# Nanobody substitutions against 40S ribosomal protein S12

The target is 40S ribosomal protein S12 from Sar.

Target sequence: MAEDAPAAAPVATEEVAPAAAATTTEVGKEEVITHLDALKVVLRKSAAINGLRRGLHETAKVLDNGTARLCLLAADCDNPEYVKLIKALCGTKVALLEIESREVLGQWCGLTKFNEEGEVRKAVKTSVAAITDFGEDSKELAILLAHVKKASA

Starting nanobody, numbered sequentially along the chain: EVQLVESGGGVVQPGGSLRLSCAASGFTFSDYAMSWVRQAPGKGPEWVSSISRSGRIPLYADSVKGRFTISRDNSKNTLYLQMNSLRPEDTALYYCAKEGPGLLSYDYSSQGTLVTVSS

Co-folded model of the target and the binder:
Amino acid sequence: MAEDAPAAAPVATEEVAPAAAATTTEVGKEEVITHLDALKVVLRKSAAINGLRRGLHETAKVLDNGTARLCLLAADCDNPEYVKLIKALCGTKVALLEIESREVLGQWCGLTKFNEEGEVRKAVKTSVAAITDFGEDSKELAILLAHVKKASA
Amino acid sequence: EVQLVESGGGVVQPGGSLRLSCAASGFTFSDYAMSWVRQAPGKGPEWVSSISRSGRIPLYADSVKGRFTISRDNSKNTLYLQMNSLRPEDTALYYCAKEGPGLLSYDYSSQGTLVTVSS
């Protein structure tokens, strides 16, 4: 009685039914979420030391004179001439991060004070911003910078 | 004039260690983040590690994380890279770099120091 099942071979079409009850998979998009959380903190710290520029004129100025460290652009900017200009000014030397909307970018860039002097002010929409000084070192700054450096490698 | 002079390269077997140094002059060292960048034969430059102005935030490429340690001594205007558990793929010319205002711009030394890892 030759019961040698030939374990040879079959290619490919073994449709394994999903028999595993173990769940181990998490959602994989944390890299983007982590960078957004870090960026919000970095923007707040930069604004506190006057290291943040908002709007086309001030952003273009600091990009053109070489003092910008990082540039932010709203994805819903409806002026293609702005987008083209900002991308050209960033070139290969200044990283450009895209933010969901002008409203979100304005909110992240518009907080000026809290607690001691009063309150959070309502943010103004903005299409573009640049950081010229990150301020104090922080864990959030490290997370943001690691992402930028890895993406350029 | 910015001057960066590296030292400490050499030939080492896989698993070995080397410590690179970079002496800086011609600028206020403590005002700038510093980086190590390497270039293997026939390849483009590869960012290895960076460190913030104060020395408090080290950053590493995934390929070297856990094996390399960047540090700086602002009183001596010197940048360091401790390289442990070296692998043949770490073979390259290593450059010290002063970061420019843009996060992706660098002022490099002209020389570099050669690290060769071979069995």

All structures here are computer models, and the effects on binding are predicted from them, not measured.

## Trial 1: R53S

Relative to the starting design, which is the initial reference, R53S is likely detrimental to binding. R53, in the binder's CDR2 loop, has no persistent target contact, yet the serine variant cannot be placed reliably on the target. The contacts do not explain the loss.

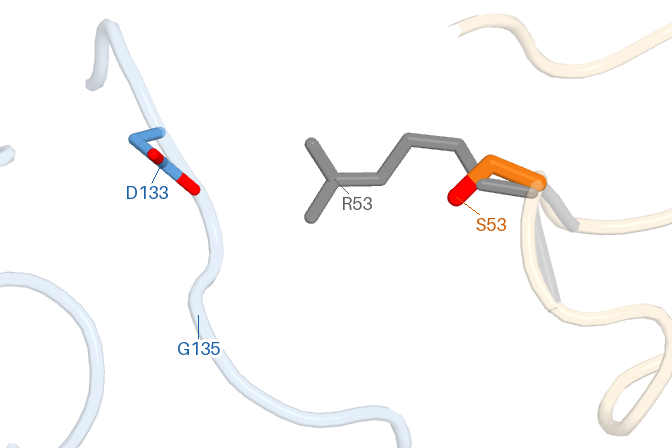
R53S overlaid on the reference pose near target D133 and G135, with the old side chain gray, the new one orange and target residues blue. The close-ups each come from a single predicted structure, whose polar contacts are dashed; the description keeps to bonds found in a majority of the models.

## Trial 2: E99K

The computed verdict on E99K is reduced binding. E99, in the binder's CDR3 loop, forms a salt bridge with target K149, and the variant has no dependable pose. Reversing the charge probably turns that attraction into repulsion.

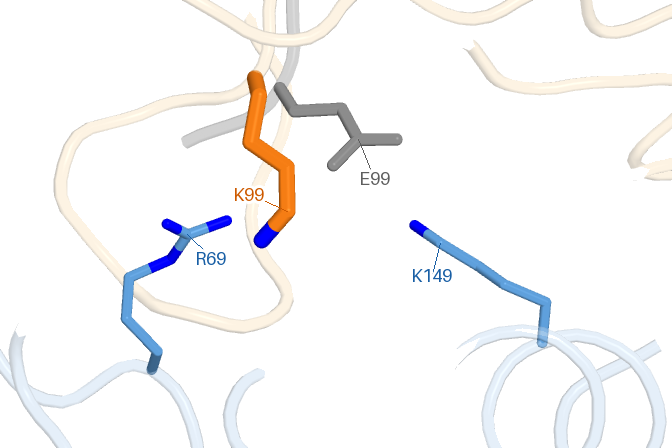
E99K overlaid on the reference pose, with target R69 and K149.

## Trial 3: L104I

Binding after L104I is predicted to be weaker. In CDR3, L104 shares a backbone hydrogen bond with target K93 and rests against K93, V94, A95 and S152. The variant's placement is uncertain. Isoleucine is similarly hydrophobic but branches nearer the backbone, which suggests that shape matters here.

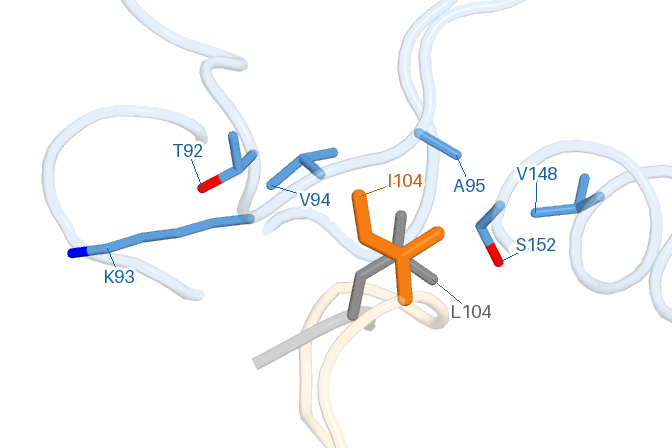
L104I beside target T92 to A95, V148 and S152.

## Trial 4: L104G

For L104G, the call is that predicted binding is down. Glycine removes the side chain lying against target K93 to A95 and S152, and no clear binding mode emerges. Lost packing and a more flexible CDR3 are both plausible causes.

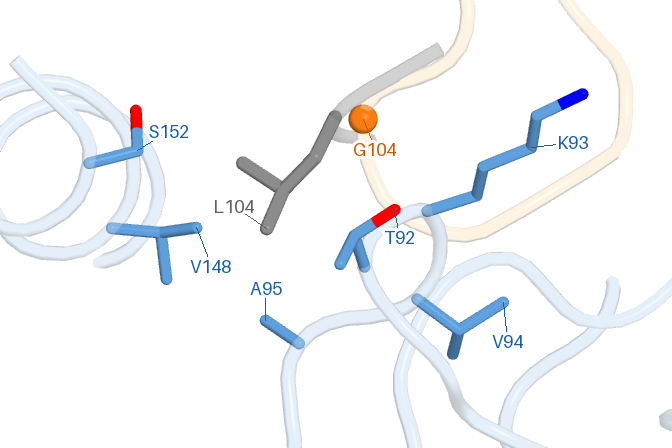
L104G overlaid on the reference pose, with target T92 to A95, V148 and S152.

## Trial 5: I57L

I57L strengthens modelled binding and gives the new reference. In CDR2, I57 lies against target D137 and A142. Leucine keeps those contacts and also reaches L141 on the target helix. Branching farther from the backbone seems to bring it within reach of this hydrophobic partner.

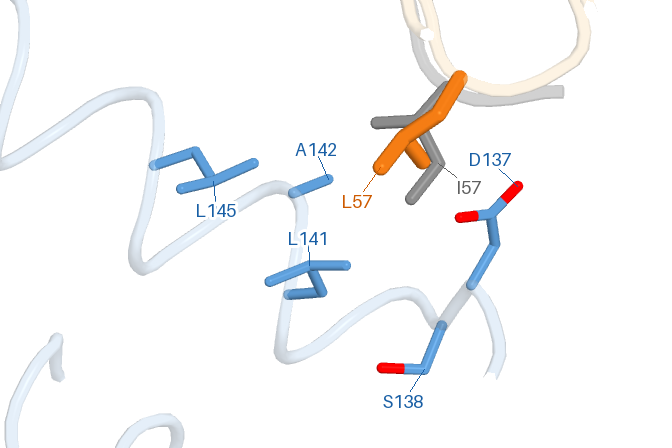
I57L beside target D137, S138, L141, A142 and L145.

## Trial 6: L59W

Next to the reference, the L59W variant is expected to bind far worse. L59, at the end of CDR2, sits against A142 and L145 on the same target helix. With tryptophan the model finds no convincing pose, possibly because the large ring cannot fit against that surface.

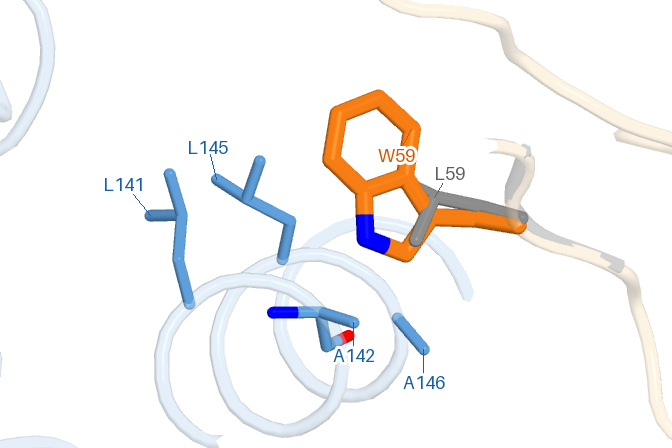
L59W overlaid on the reference pose, with target L141, A142, L145 and A146.

## Trial 7: G102D

G102D is likely very detrimental to binding. In the reference, G102 of CDR3 only grazes target A68, R69, K93 and V94. Despite the positive charges nearby, the aspartate variant has no reliable placement. The loop may need glycine's small size or its backbone freedom.

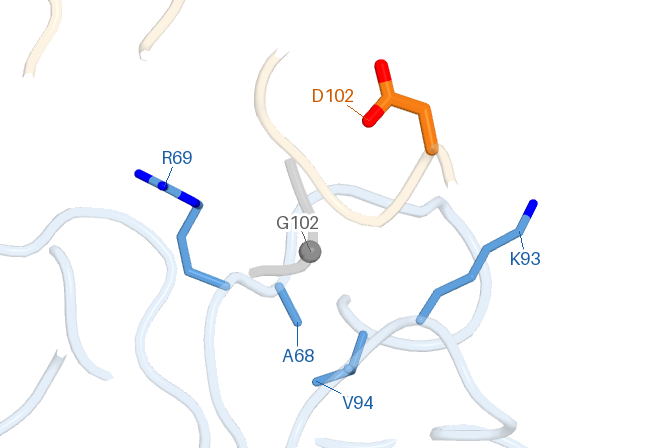
G102D overlaid on the reference pose, with target A68, R69, K93 and V94.

## Trial 8: L59I

The computed verdict on L59I is greatly improved binding, and it joins I57L in the reference. Isoleucine meets target A142 and L145 as leucine does, while the binder's pose shifts. Its shape may seat the binder better on the helix, but the unchanged partners do not account for so large a gain.

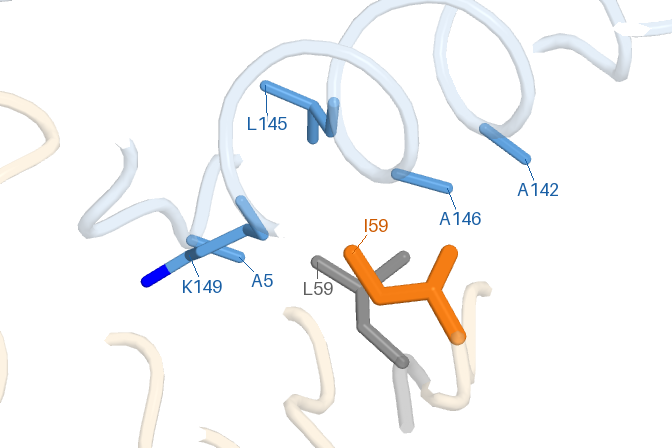
L59I beside target A5, A142, L145, A146 and K149.

## Trial 9: D107E

Predicted binding after D107E is about the same, so the reference keeps D107. The pose shifts, but neither acid at this CDR3 position makes a lasting target contact. Keeping the charge at a site off the interface plausibly changes little.

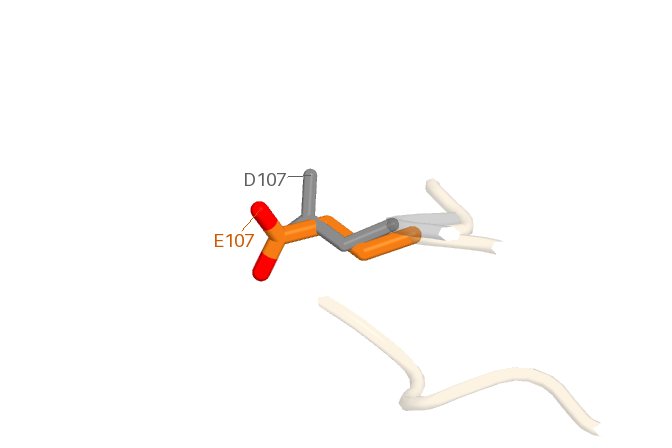
D107E, with no target residue close enough to draw.

## Trial 10: S50V

The call for S50V is that predicted binding is sharply down. S50, at the start of CDR2, brushes target K149, and the valine variant has no well-defined pose. A branched, nonpolar group may fit poorly beside a lysine that pairs with binder E99.

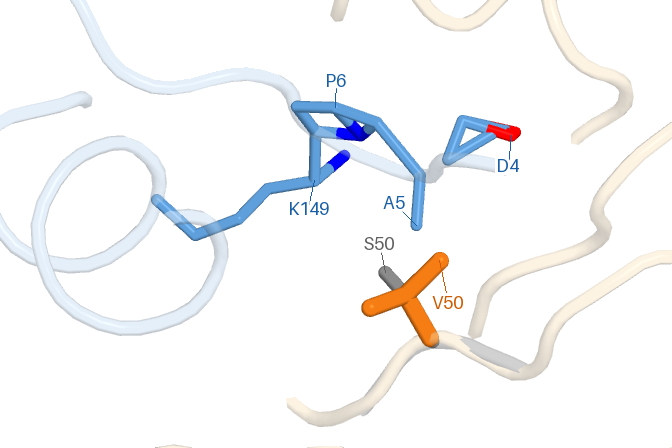
S50V overlaid on the reference pose, with target D4, A5, P6 and K149.

## Trial 11: G102F

G102F greatly weakens modelled binding. Glycine's light contact with target A68, R69, K93 and V94 gives way to an uncertain pose. Since an aromatic residue and an acidic one both fare badly, limited room or backbone geometry is a likelier cause than charge.

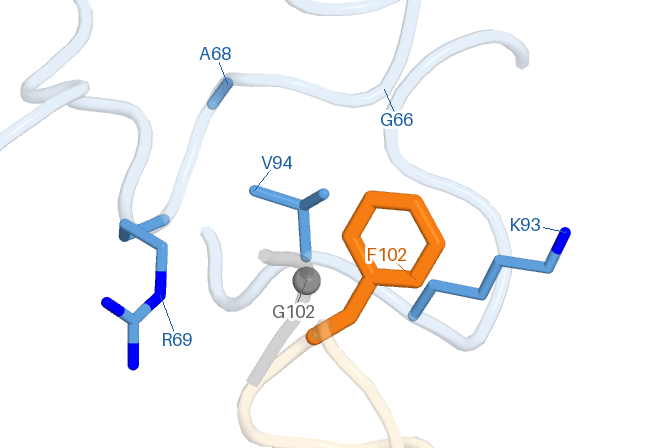
G102F beside target G66, A68, R69, K93 and V94.

## Trial 12: S50I

Compared with the reference, the S50I variant is predicted to bind far worse. Like valine, isoleucine replaces the small hydroxyl side chain near target K149 with a beta-branched hydrocarbon, and again the binder cannot be placed with confidence. This supports the idea that such side chains are a poor fit here.

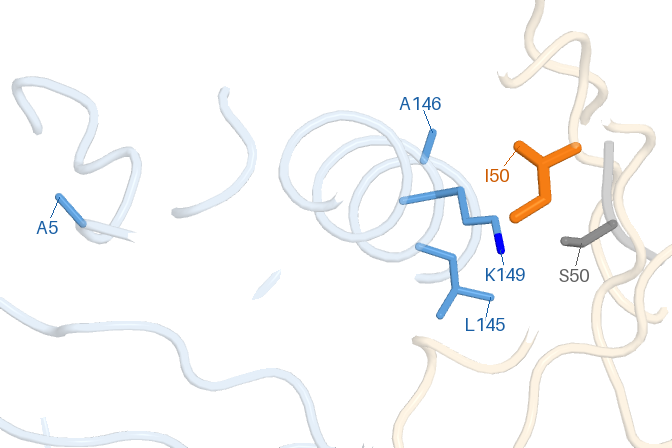
S50I beside target A5, L145, A146 and K149.

## Trial 13: L57P

L57P is likely highly detrimental to binding. Binder L57 touches target D137, L141 and A142, whereas the proline variant yields no trustworthy pose. Proline has less reach, restricts the backbone and lacks an amide hydrogen, so it may both lose packing and distort CDR2.

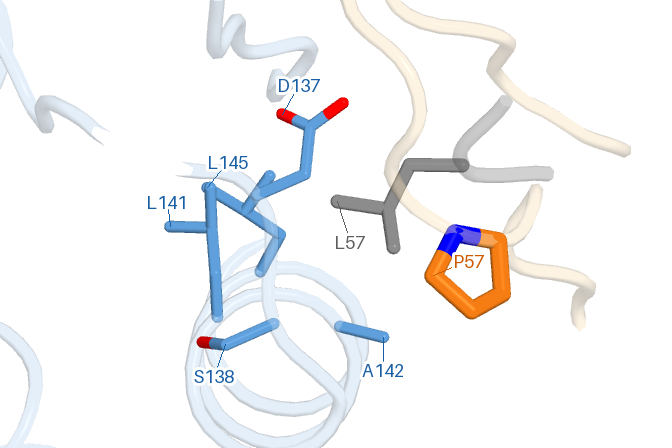
L57P overlaid on the reference pose, with target D137, S138, L141, A142 and L145.

## Trial 14: S50Y

The computed verdict on S50Y is reduced binding. Where serine skims target K149, tyrosine leans on target L145. The pose shifts, and binder S52 gains a hydrogen bond to target D137. These new contacts do not explain the loss, though moving the binder may cost more than they return. Tyrosine does less harm than the smaller valine and isoleucine, so bulk alone is unlikely to govern this position.

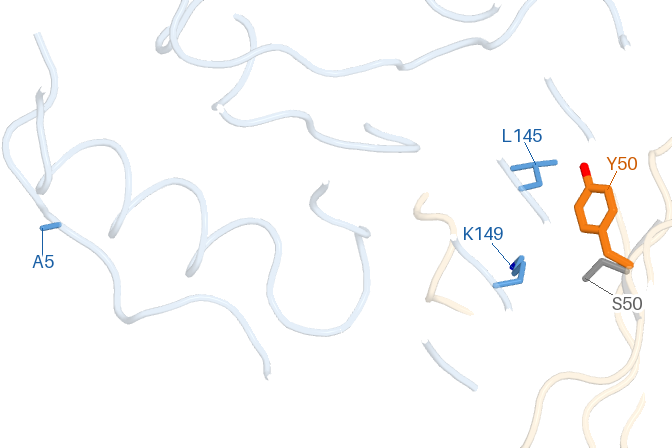
S50Y beside target A5, L145 and K149.

## Trial 15: L57V

Binding after L57V is expected to be weaker. In a shifted pose, valine keeps target D137 and A142 but loses L141. The original isoleucine also misses L141, which suggests that reaching it is leucine's advantage.

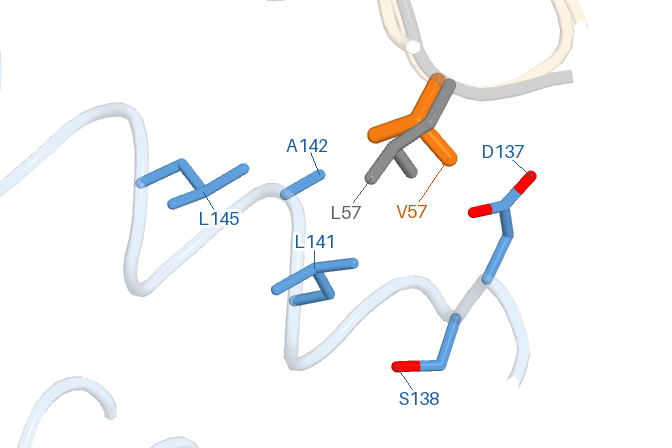
L57V beside target D137, S138, L141, A142 and L145.

## Trial 16: S105D

For S105D, the call is that predicted binding is up, and the substitution enters the reference. In CDR3, S105 already lies against target K93 and shares a backbone hydrogen bond with it. Aspartate preserves both and adds a salt bridge to the same lysine, the probable source of the gain.

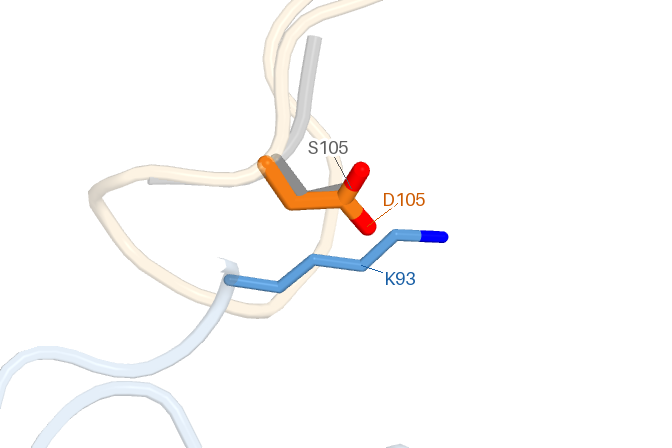
S105D beside target K93.

## Trial 17: L104F

L104F weakens modelled binding, so the reference keeps L104. Phenylalanine retains the backbone hydrogen bond to target K93 and the packing against K93, A95 and S152, and extends to V148 and A151. Meanwhile, binder L103 loses its contact with target V148. The ring may gain its extra surface by displacing a well-placed neighbor.

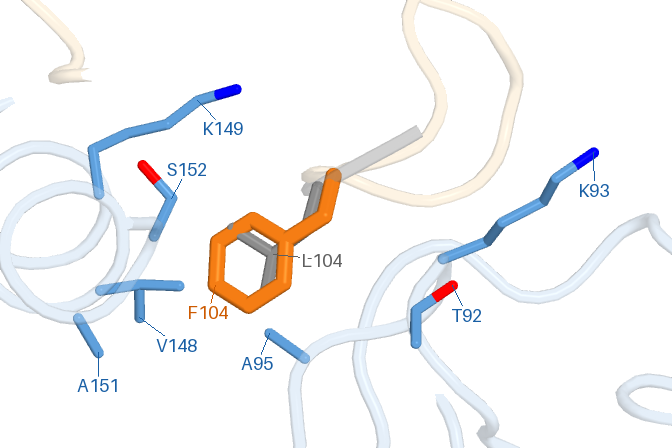
L104F beside target T92, K93, A95, V148, K149, A151 and S152.

## I57L, L59I and S105D together

The best design carries I57L, L59I and S105D. It is predicted to bind far better than the starting nanobody, and its interface is modelled with confidence.

Final sequence: EVQLVESGGGVVQPGGSLRLSCAASGFTFSDYAMSWVRQAPGKGPEWVSSISRSGRLPIYADSVKGRFTISRDNSKNTLYLQMNSLRPEDTALYYCAKEGPGLLDYDYSSQGTLVTVSS

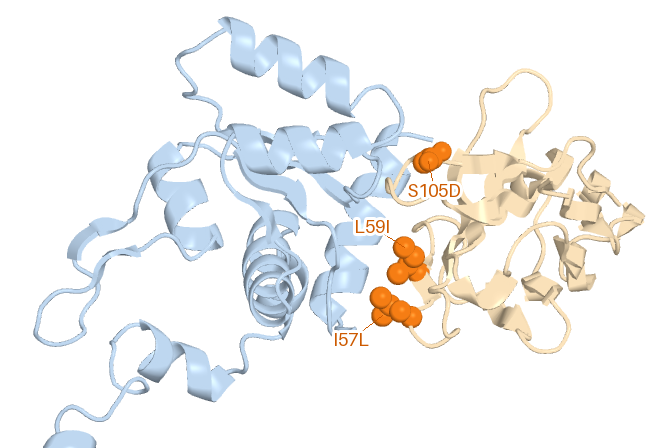
The final complex, with the target pale blue, the binder pale orange and the side chains from I57L, L59I and S105D as orange spheres.

## What the predictions favor

Along the target helix bearing L141, A142 and L145, the predictions favor medium-sized aliphatic side chains of particular shapes: leucine at binder position 57 and isoleucine at 59. Binder W47 lies farther along, against target A146, K149 and K150.

In CDR3, binder P101, L103, L104 and D105 use their backbones to hydrogen bond with target R69 or K93. L103 also covers a hydrophobic patch of target L70, F134, L145 and V148. The predictions prefer glycine at binder position 102, and leucine over isoleucine, glycine or phenylalanine at 104.

The target's lysines favor acidic partners: binder D105 for K93, E99 for K149 and D62 for K150. Binder Y106 also hydrogen bonds to K149, with S50 close alongside. The roles of binder W47, D62, P101, L103 and Y106 rest on modelled contacts alone, since no trial changes them.

In the binder, the predictions argue against a positive charge at 99, tryptophan at 59, proline or valine at 57, and beta-branched hydrophobic or aromatic residues at 50. They also favor keeping S50, R53 and G102, where every substitution tried lowers predicted binding even though these residues make little or no contact with the target.